The site on ATG12, a ubiquitin-like protein here taken from Neocallimastigaceae, posed a mixed chemical problem. An exposed strand edge offered backbone hydrogen bonds, a neighbouring helix offered a partly nonpolar surface, and charged residues, mostly lysines, bordered both.

Target sequence: MSEKIIVRFRAVGDAPLLKSPVFKVDGNKEFSTLINGLKIKLKQCSNLHFYINNSFSPSPDEIINNLYKCFGSGGELQVNYANMPAYG

Starting nanobody: DVQLVESGGGLVQAGGSLGLSCAASGTISKYNTMGWYRQAPGKQREMVATSDSGGTTTYADSAKGRFTISRDNAKNTVYLQMNSLKPEDTAVYYCNYRDLIIPYLSQEYWGQGTQVTVSS

Predicted complex (target, then binder):
């Protein structure tokens, strides 16, 4: 079993807020797992764009552990979501 | 979202017993795990016992044989009966609720904690 990764979602711009933005996910799963879960929690099927830091948009098949190794901080991976494509 | 209310903490002498309860309210999922964690000063929070909605329970080694977790799914409430208490059981006890959003992805909620103090 792979280690669980703590993921914190952050709404950007006018994207809907989550009251509880912190999730746990198996790190050996793909980023699409996070995308699908967030869409369920927001009850929104489309028009969400996901990125890490200022502009890196992971592909849906990127392994979450690899994202955590590259971009994780403080025991968490922060993932931004927006109704609009990411910008600087 | 989910709100958790713990109760039952307090001061008890070594060898005594104490029962904790935690009621969950709000958006309760069909598949969830509730449990008790504790944190002593200067230590990391550790699992004590968990119970999933299907009745599967898990205990930390330090709790086996002394503590019993149970739940009432109709009330969304979990209980921890603690017997044969020792001073090292002194900690803040937190209720935890974890729901499974989709396979391999979950979300956790924590109570504010209840103090348990075991005097020698």
């Amino acid at each position: 079993m792979s280690e669980k990764i703590i993921v914190r979602f952050r709404a950007v711009g006018d994207a809907p807020l989550l009251k509880s933005p912190v999730f746990k996910v198996d790190g050996n799963k793909e980023f699409s797992t996070l995308i699908n879960g967030l869409k369920i929690k927001l009850k929104q099927c489309s028009n969400l764009h996901f990125y890490i830091n200022n502009s890196f948009s992971p592909s849906p098949d990127e392994i979450i552990n690899n994202l955590y190794k590259c971009f994780g901080s403080g025991g968490e991976l922060q993932v931004n979501y927006a109704n609009m494509p990411a910008y600087g | 979202d989910v709100q958790l209310v713990e109760s039952g903490g307090g001061l008890v002498q070594a060898g005594g017993s104490l029962g904790l309860s935690c009621a969950a309210s709000g958006t309760i999922s069909k598949y969830n795990t509730m449990g008790w964690y504790r944190q002593a000063p200067g230590k990391q929070r550790e699992m004590v016992a968990t119970s999933d909605s299907g009745g599967t329970t898990t205990y930390a080694d330090s709790a086996k044989g002394r503590f019993t977790i149970s739940r009432d799914n109709a009330k969304n409430t979990v209980y921890l009966q603690m017997n044969s208490l020792k001073p090292e059981d002194t900690a803040v006890y937190y209720c935890n609720y974890r729901d499974l959003i989709i396979p391999y992805l979950s979300q956790e909620y924590w109570g504010q904690g209840t103090q348990v103090t075991v005097s020698s």

All structures and changes in binding were computed, not measured in the laboratory. Numbering was sequential along each chain and followed no antibody scheme.

The starting nanobody bound mainly through its CDR3 loop. Its Tyr104 and Ser106 paired backbone to backbone with target Asp26 and Lys24, while its Ile101, Ile102 and Leu105 covered the helix and the adjacent strand. Each variant was made from, and compared with, the best design so far, called the working design.

## Variant 1

Ile102→Met in CDR3 sharply decreased predicted affinity. The isoleucine had rested against Thr33 and Asn36 of the target helix, but with methionine no reliable binding arrangement emerged. A flexible, unbranched chain may have braced the loop less well. The starting design was retained.

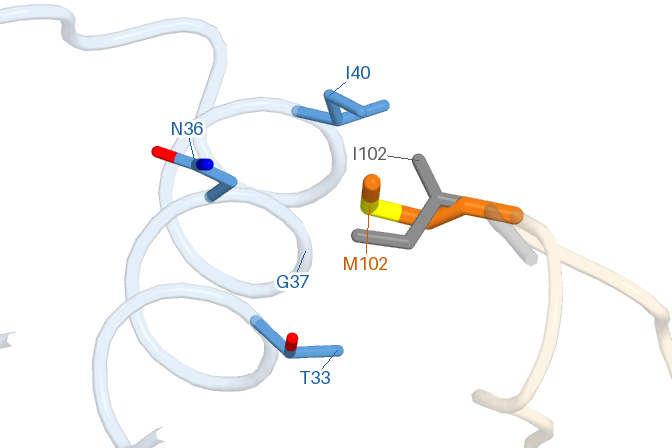
Ile102→Met near target Thr33, Asn36, Gly37 and Ile40, with the old side chain gray, the new one orange and target residues blue. Here and below, any dashes link polar atoms that lie close in one sampled model; some don't hold up in repeat predictions, and the text doesn't count them.

## Variant 2

With Arg98→Thr in CDR3, predicted affinity increased. Neither residue touched the target consistently, so contacts did not explain the gain. Removing a positive charge may have eased the approach to a lysine-rich surface, or the β-branched threonine may have steadied the loop. This became the working design.

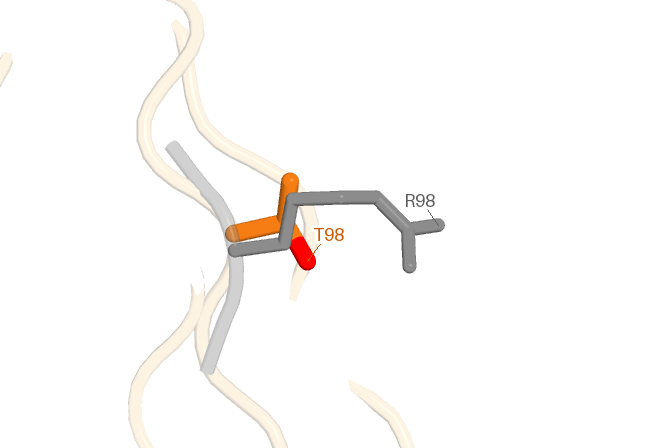
Arg98→Thr, with no target residue close enough to be drawn.

## Variant 3

Combining Leu105→Gln and Tyr109→Phe in CDR3 produced a large decrease in predicted affinity and left the pose uncertain. The leucine had covered target Phe23, Val25 and Gly37, between strand and helix, and the tyrosine had lain against target Ser20. A polar amide probably suited that nonpolar patch poorly, although the substitutions were not separated. Neither was kept.

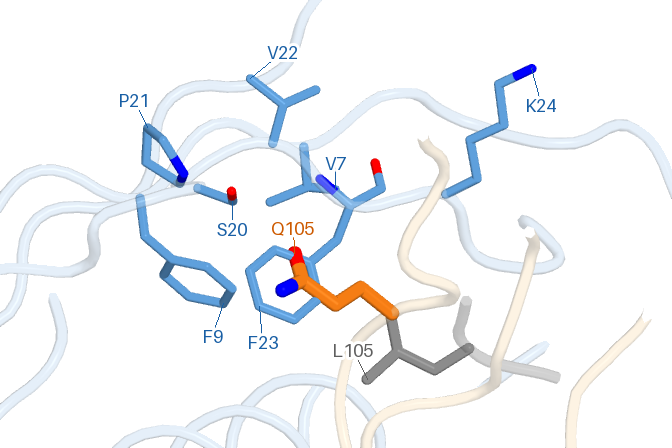
Leu105→Gln laid onto the earlier design's pose, with target Val7, Phe9 and Ser20 through Lys24.

## Variant 4

Ile102→Tyr and Ser106→Thr together increased predicted affinity. The tyrosine kept the contacts with target Thr33 and Asn36, extended along the helix to Gly37 and Ile40, and formed a hydrogen bond with Asn36. Binder Thr106 preserved the backbone pairing with target Lys24, and its β-branching may have favored a strand conformation. The contacts pointed toward the tyrosine, but neither change was tested alone. Both entered the working design.

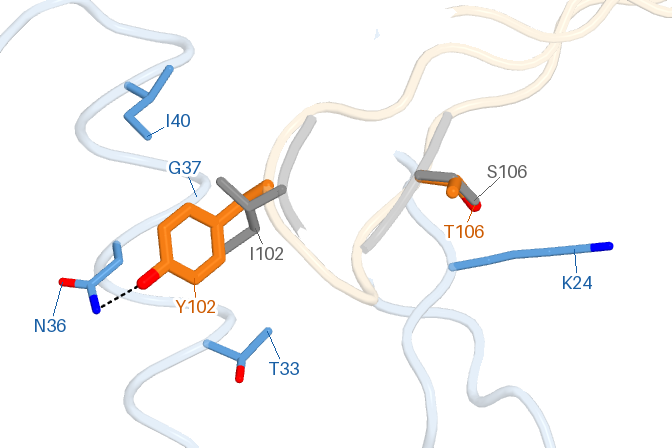
Ile102→Tyr and Ser106→Thr with target Lys24, Thr33, Asn36, Gly37 and Ile40.

## Variant 5

Thr58→Asn in CDR2 left predicted affinity essentially unchanged. This exchange of small polar residues occurred where neither made a lasting contact with the target. The working design kept its threonine.

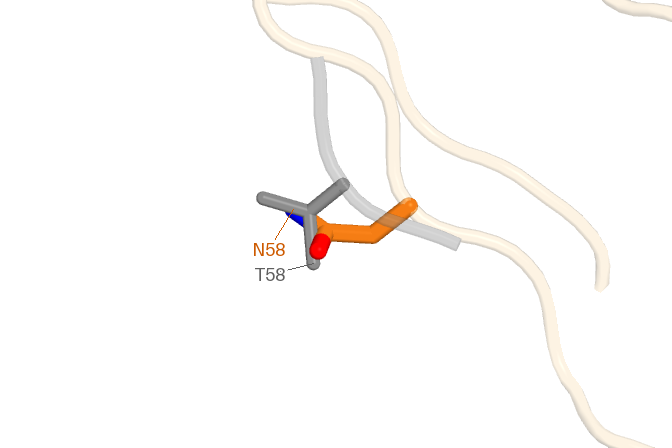
Thr58→Asn, with no target residue within drawing range.

## Variant 6

Tyr102→Glu, Tyr104→Asp and Thr106→Ser in CDR3 decreased predicted affinity steeply. The glutamate only grazed the target helix, losing the tyrosine's packing and its hydrogen bond to Asn36. The aspartate formed a salt bridge with target Lys29 but also sat near the like-charged Asp26. Backbone pairing survived at both 104 and 106.

Elsewhere, binder Asp99 gained a salt bridge to target Lys41, and binder Ile101 shifted from target Gly37 to Ile40. The new ion pairs apparently could not offset the lost packing and added repulsion, and the variant was dropped.

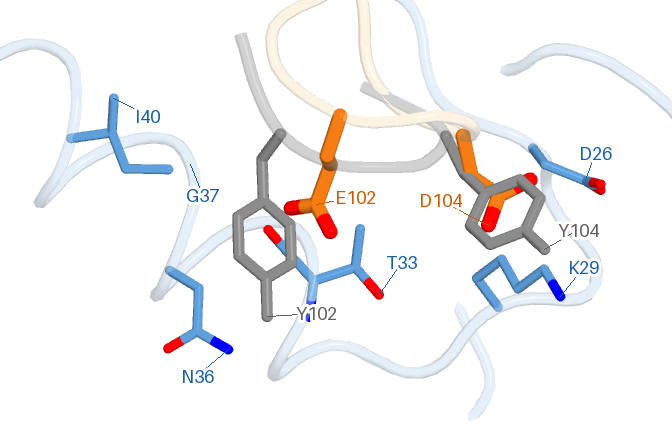
Tyr104→Asp and Tyr102→Glu with target Asp26, Lys29, Thr33, Asn36, Gly37 and Ile40.

## Variant 7

After Tyr104→Lys, predicted affinity decreased. Like the tyrosine, the lysine paired through its backbone with target Asp26 and lay against Asp26 and Lys29, so the contacts gave no clear cause. It formed no salt bridge with Asp26, and its charge may have been unwelcome beside Lys29. The working design was unchanged.

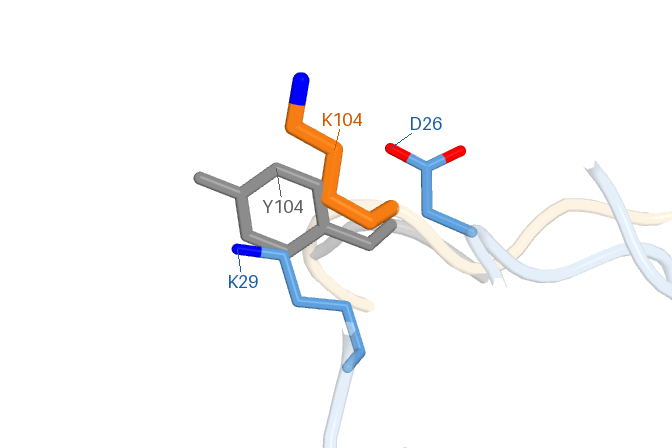
Tyr104→Lys beside target Asp26 and Lys29.

## Variant 8

The CDR3 substitutions Ile101→Val, Tyr104→Gly and Glu108→Asp jointly increased predicted affinity. Valine retained the isoleucine's contacts with target Phe23, Gly37 and Lys41. Glycine gave up packing against target Asp26 and Lys29 but kept the backbone bond to Asp26. Aspartate lost the glutamate's packing on target Lys24 while preserving the salt bridge, and binder Asp99 gained a salt bridge to target Lys41.

Smaller side chains may have let the loop settle more comfortably, though no single substitution could be credited. All three were carried forward.

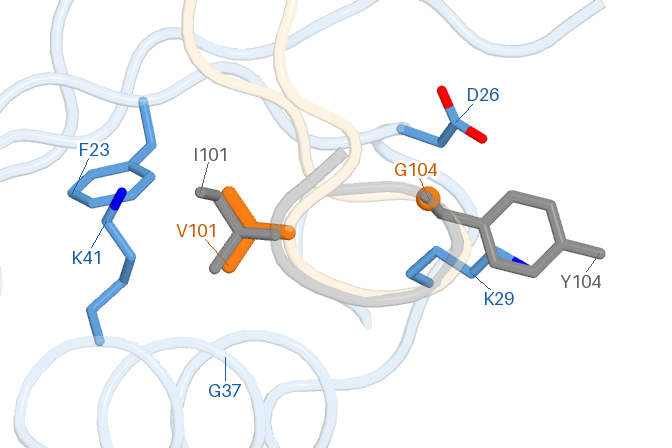
Ile101→Val and Tyr104→Gly with target Phe23, Asp26, Lys29, Gly37 and Lys41.

## Variant 9

Tyr102→Phe, Leu105→Gly and Asp108→Tyr caused predicted affinity to decrease greatly, and no dependable pose remained. They removed, respectively, a hydroxyl able to bond with target Asn36, the side chain covering target Phe23 and Val25, and the charge paired with target Lys24. Any of these losses could have contributed. The variant was set aside.

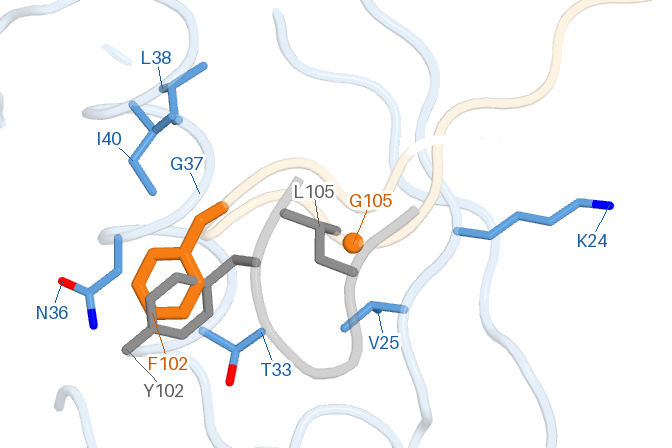
Tyr102→Phe and Leu105→Gly laid onto the earlier design's pose, with target Lys24, Val25, Thr33, Asn36, Gly37, Leu38 and Ile40.

## Variant 10

Pro103→Trp in CDR3 made little difference to predicted affinity. Both residues merely brushed target Lys29 and Thr33, so the large ring found no useful surface, and binder Tyr102 lost its contact with target Gly37. Proline stayed in the working design.

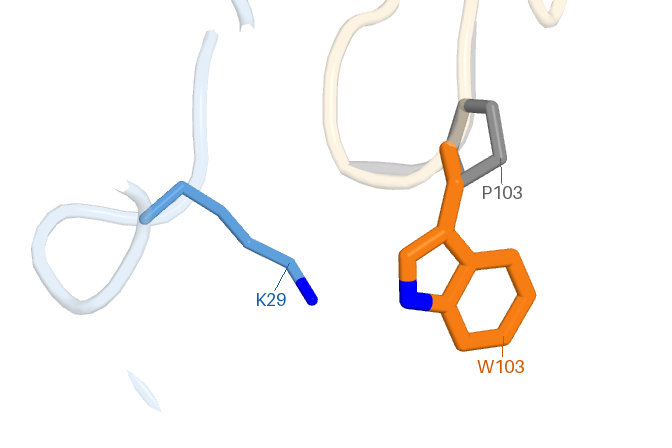
Pro103→Trp near target Lys29.

## Variant 11

Asp108→Ile decreased predicted affinity. The isoleucine lay against target Val22, Phe23 and Lys24 and made backbone hydrogen bonds to Ser20 and Val22, but the salt bridge to Lys24 was gone. Binder Gln107 and Tyr109 gained packing on target Lys41 and Ser20, respectively. Meanwhile, binder Asp99 and Val101 lost their hold on Lys41, and binder Asp1 lost its hydrogen bond to Ser20.

The charge pairs therefore seemed more valuable than the added packing and backbone bonds. Aspartate was retained.

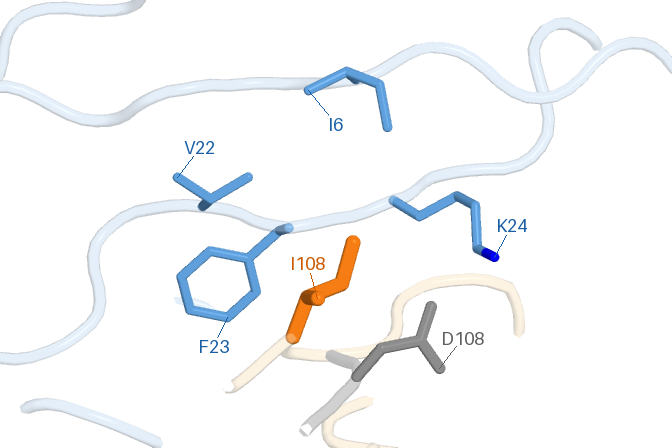
Asp108→Ile with target Ile6, Val22, Phe23 and Lys24.

## Variant 12

With Thr56→Val and Thr57→Ile in CDR2, predicted affinity stayed about level. Neither position engaged the target before or after, so the added hydrophobic surface had no partner there. The pair was not adopted.

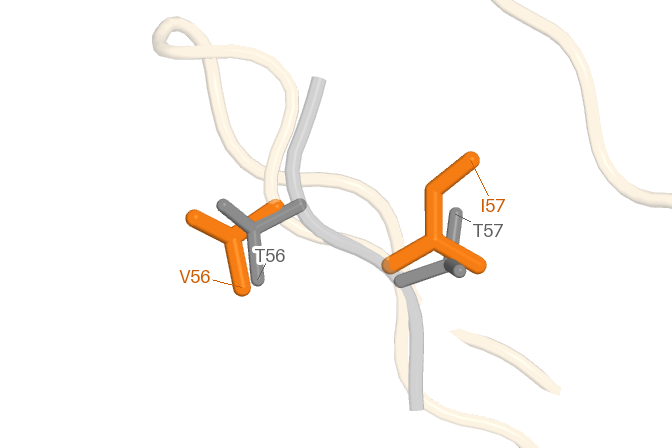
Thr56→Val and Thr57→Ile, with no target residue near enough to show.

## Variant 13

Thr106→Gly with Tyr109→Lys gave a severe decrease in predicted affinity, and the complex could not be modelled with confidence. The threonine had paired with the backbone of target Lys24. Glycine can make the same bonds, but its flexibility may have loosened the strand. The tyrosine had only skimmed target Ser20 and Lys41, and a lysine there might have been repelled by Lys41. The two effects were not distinguished, and the working design stood.

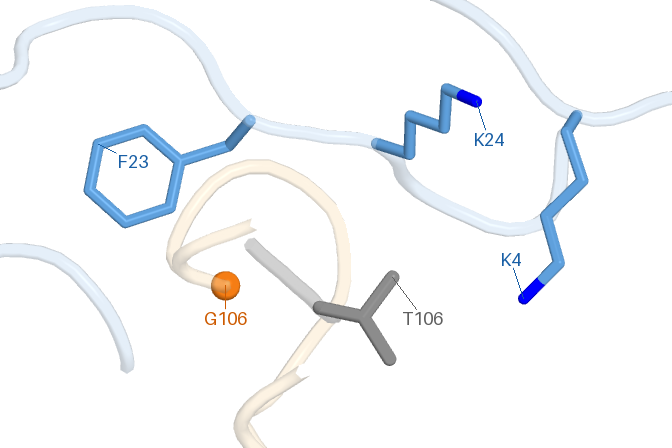
Thr106→Gly laid onto the earlier design's pose, with target Lys4, Phe23 and Lys24.

## Variant 14

Thr57→Ile in CDR2 and Leu100→His in CDR3 had no appreciable effect on predicted affinity. Neither position made persistent contact with the target in either form, although binder residue 100 lay between two that did. Neither substitution was carried forward.

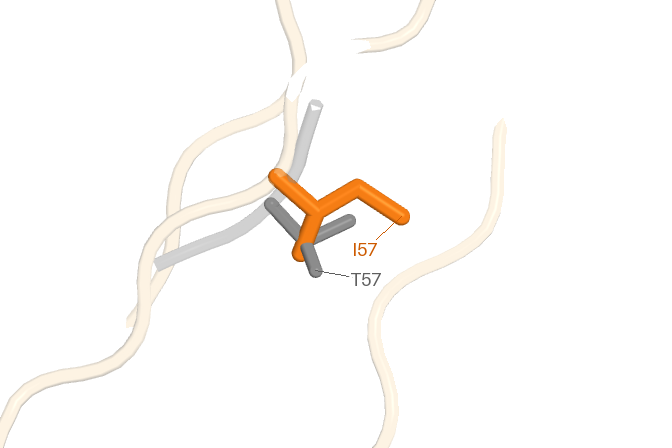
Thr57→Ile, with no target residue close enough to appear.

## Variant 15

When Tyr102→Leu and Gln107→Arg were combined in CDR3, predicted affinity decreased heavily. Leucine still reached target Thr33, Asn36 and Ile40 but lost Gly37 and the hydrogen bond to Asn36. Binder Leu105 also shifted from target Gly37 to Thr33.

The glutamine had hydrogen-bonded to target Lys41 and to the backbone of Ser20 and Val22. Of these bonds, arginine kept only the one to Ser20, and although it still packed on target Phe23, it placed a positive charge against Lys41. Lost hydrogen bonds and repulsion plausibly both contributed. The variant was discarded.

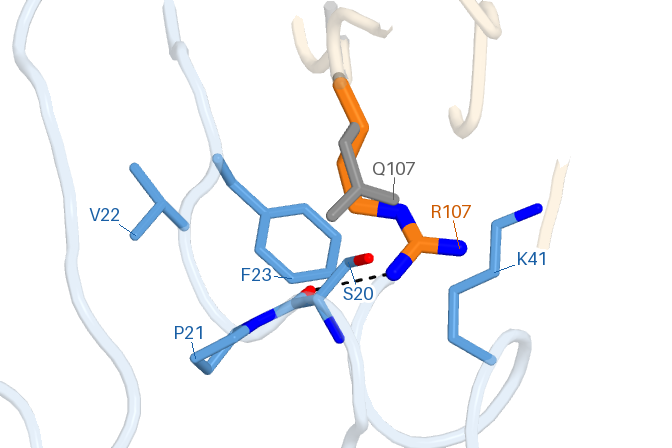
Gln107→Arg with target Ser20, Pro21, Val22, Phe23 and Lys41.

## Variant 16

Tyr102→Phe and Leu105→Ser led to a large decrease in predicted affinity, with no well-defined pose. Phenylalanine could not hydrogen-bond to target Asn36, and the small, polar serine was probably unable to cover target Phe23, Val25 and Gly37 as leucine had. Their separate costs were unknown, and the working design was kept.

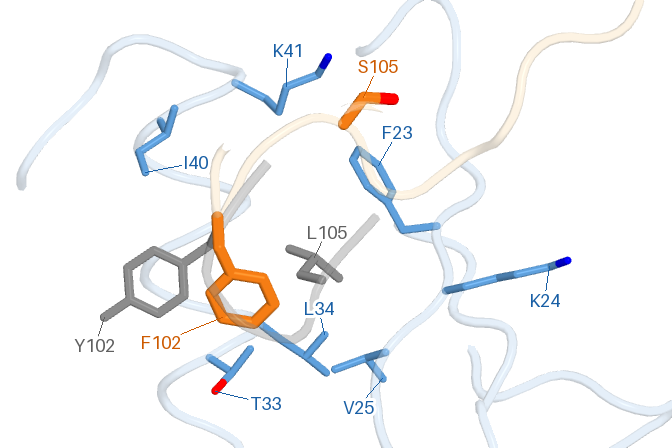
Tyr102→Phe and Leu105→Ser laid onto the earlier design's pose, with target Phe23, Lys24, Val25, Thr33, Leu34, Ile40 and Lys41.

## The resulting design

Variant 8 was the best overall, carrying Arg98→Thr, Ile101→Val, Ile102→Tyr, Tyr104→Gly, Ser106→Thr and Glu108→Asp. Its predicted affinity was far above that of the starting nanobody, although its interface was modelled with only moderate confidence.

Final sequence: DVQLVESGGGLVQAGGSLGLSCAASGTISKYNTMGWYRQAPGKQREMVATSDSGGTTTYADSAKGRFTISRDNAKNTVYLQMNSLKPEDTAVYYCNYTDLVYPGLTQDYWGQGTQVTVSS

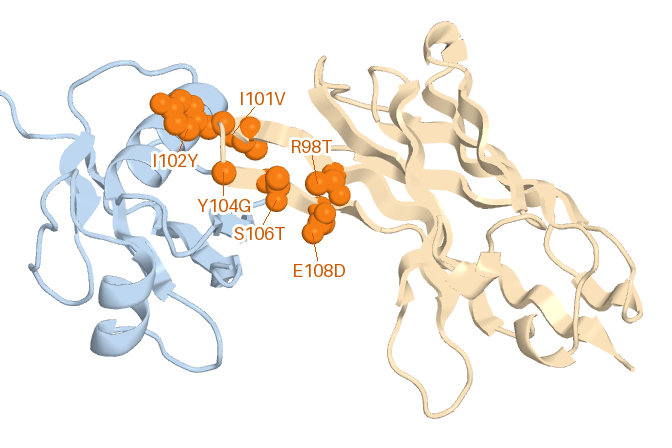
The final complex, with the target pale blue, the binder pale orange and side chains that differ from the start as orange spheres.

The predictions favored a CDR3 that paired with the target strand through the backbone of residues 104 and 106, with glycine sufficient at 104 and threonine suitable at 106. They favored nonpolar side chains at binder 101 and 105 over target Phe23 and Gly37, and tyrosine at 102 to cover the helix and bond with Asn36. Around this core, they favored neutral Gln107 for hydrogen bonds to target Ser20, Val22 and Lys41, and acidic residues at binder 99 and 108 facing target Lys41 and Lys24.

The clearest changes to avoid, each tested alone, were methionine at binder 102, lysine at 104, isoleucine at 108 and, by comparison with threonine, arginine at 98. Variants with polar residues or glycine at 105, glycine at 106, or positive charge at 107 or 109 were also strongly disfavored, though always alongside other substitutions. The changes tried in CDR2 and at binder positions 100 and 103 offered no predicted benefit.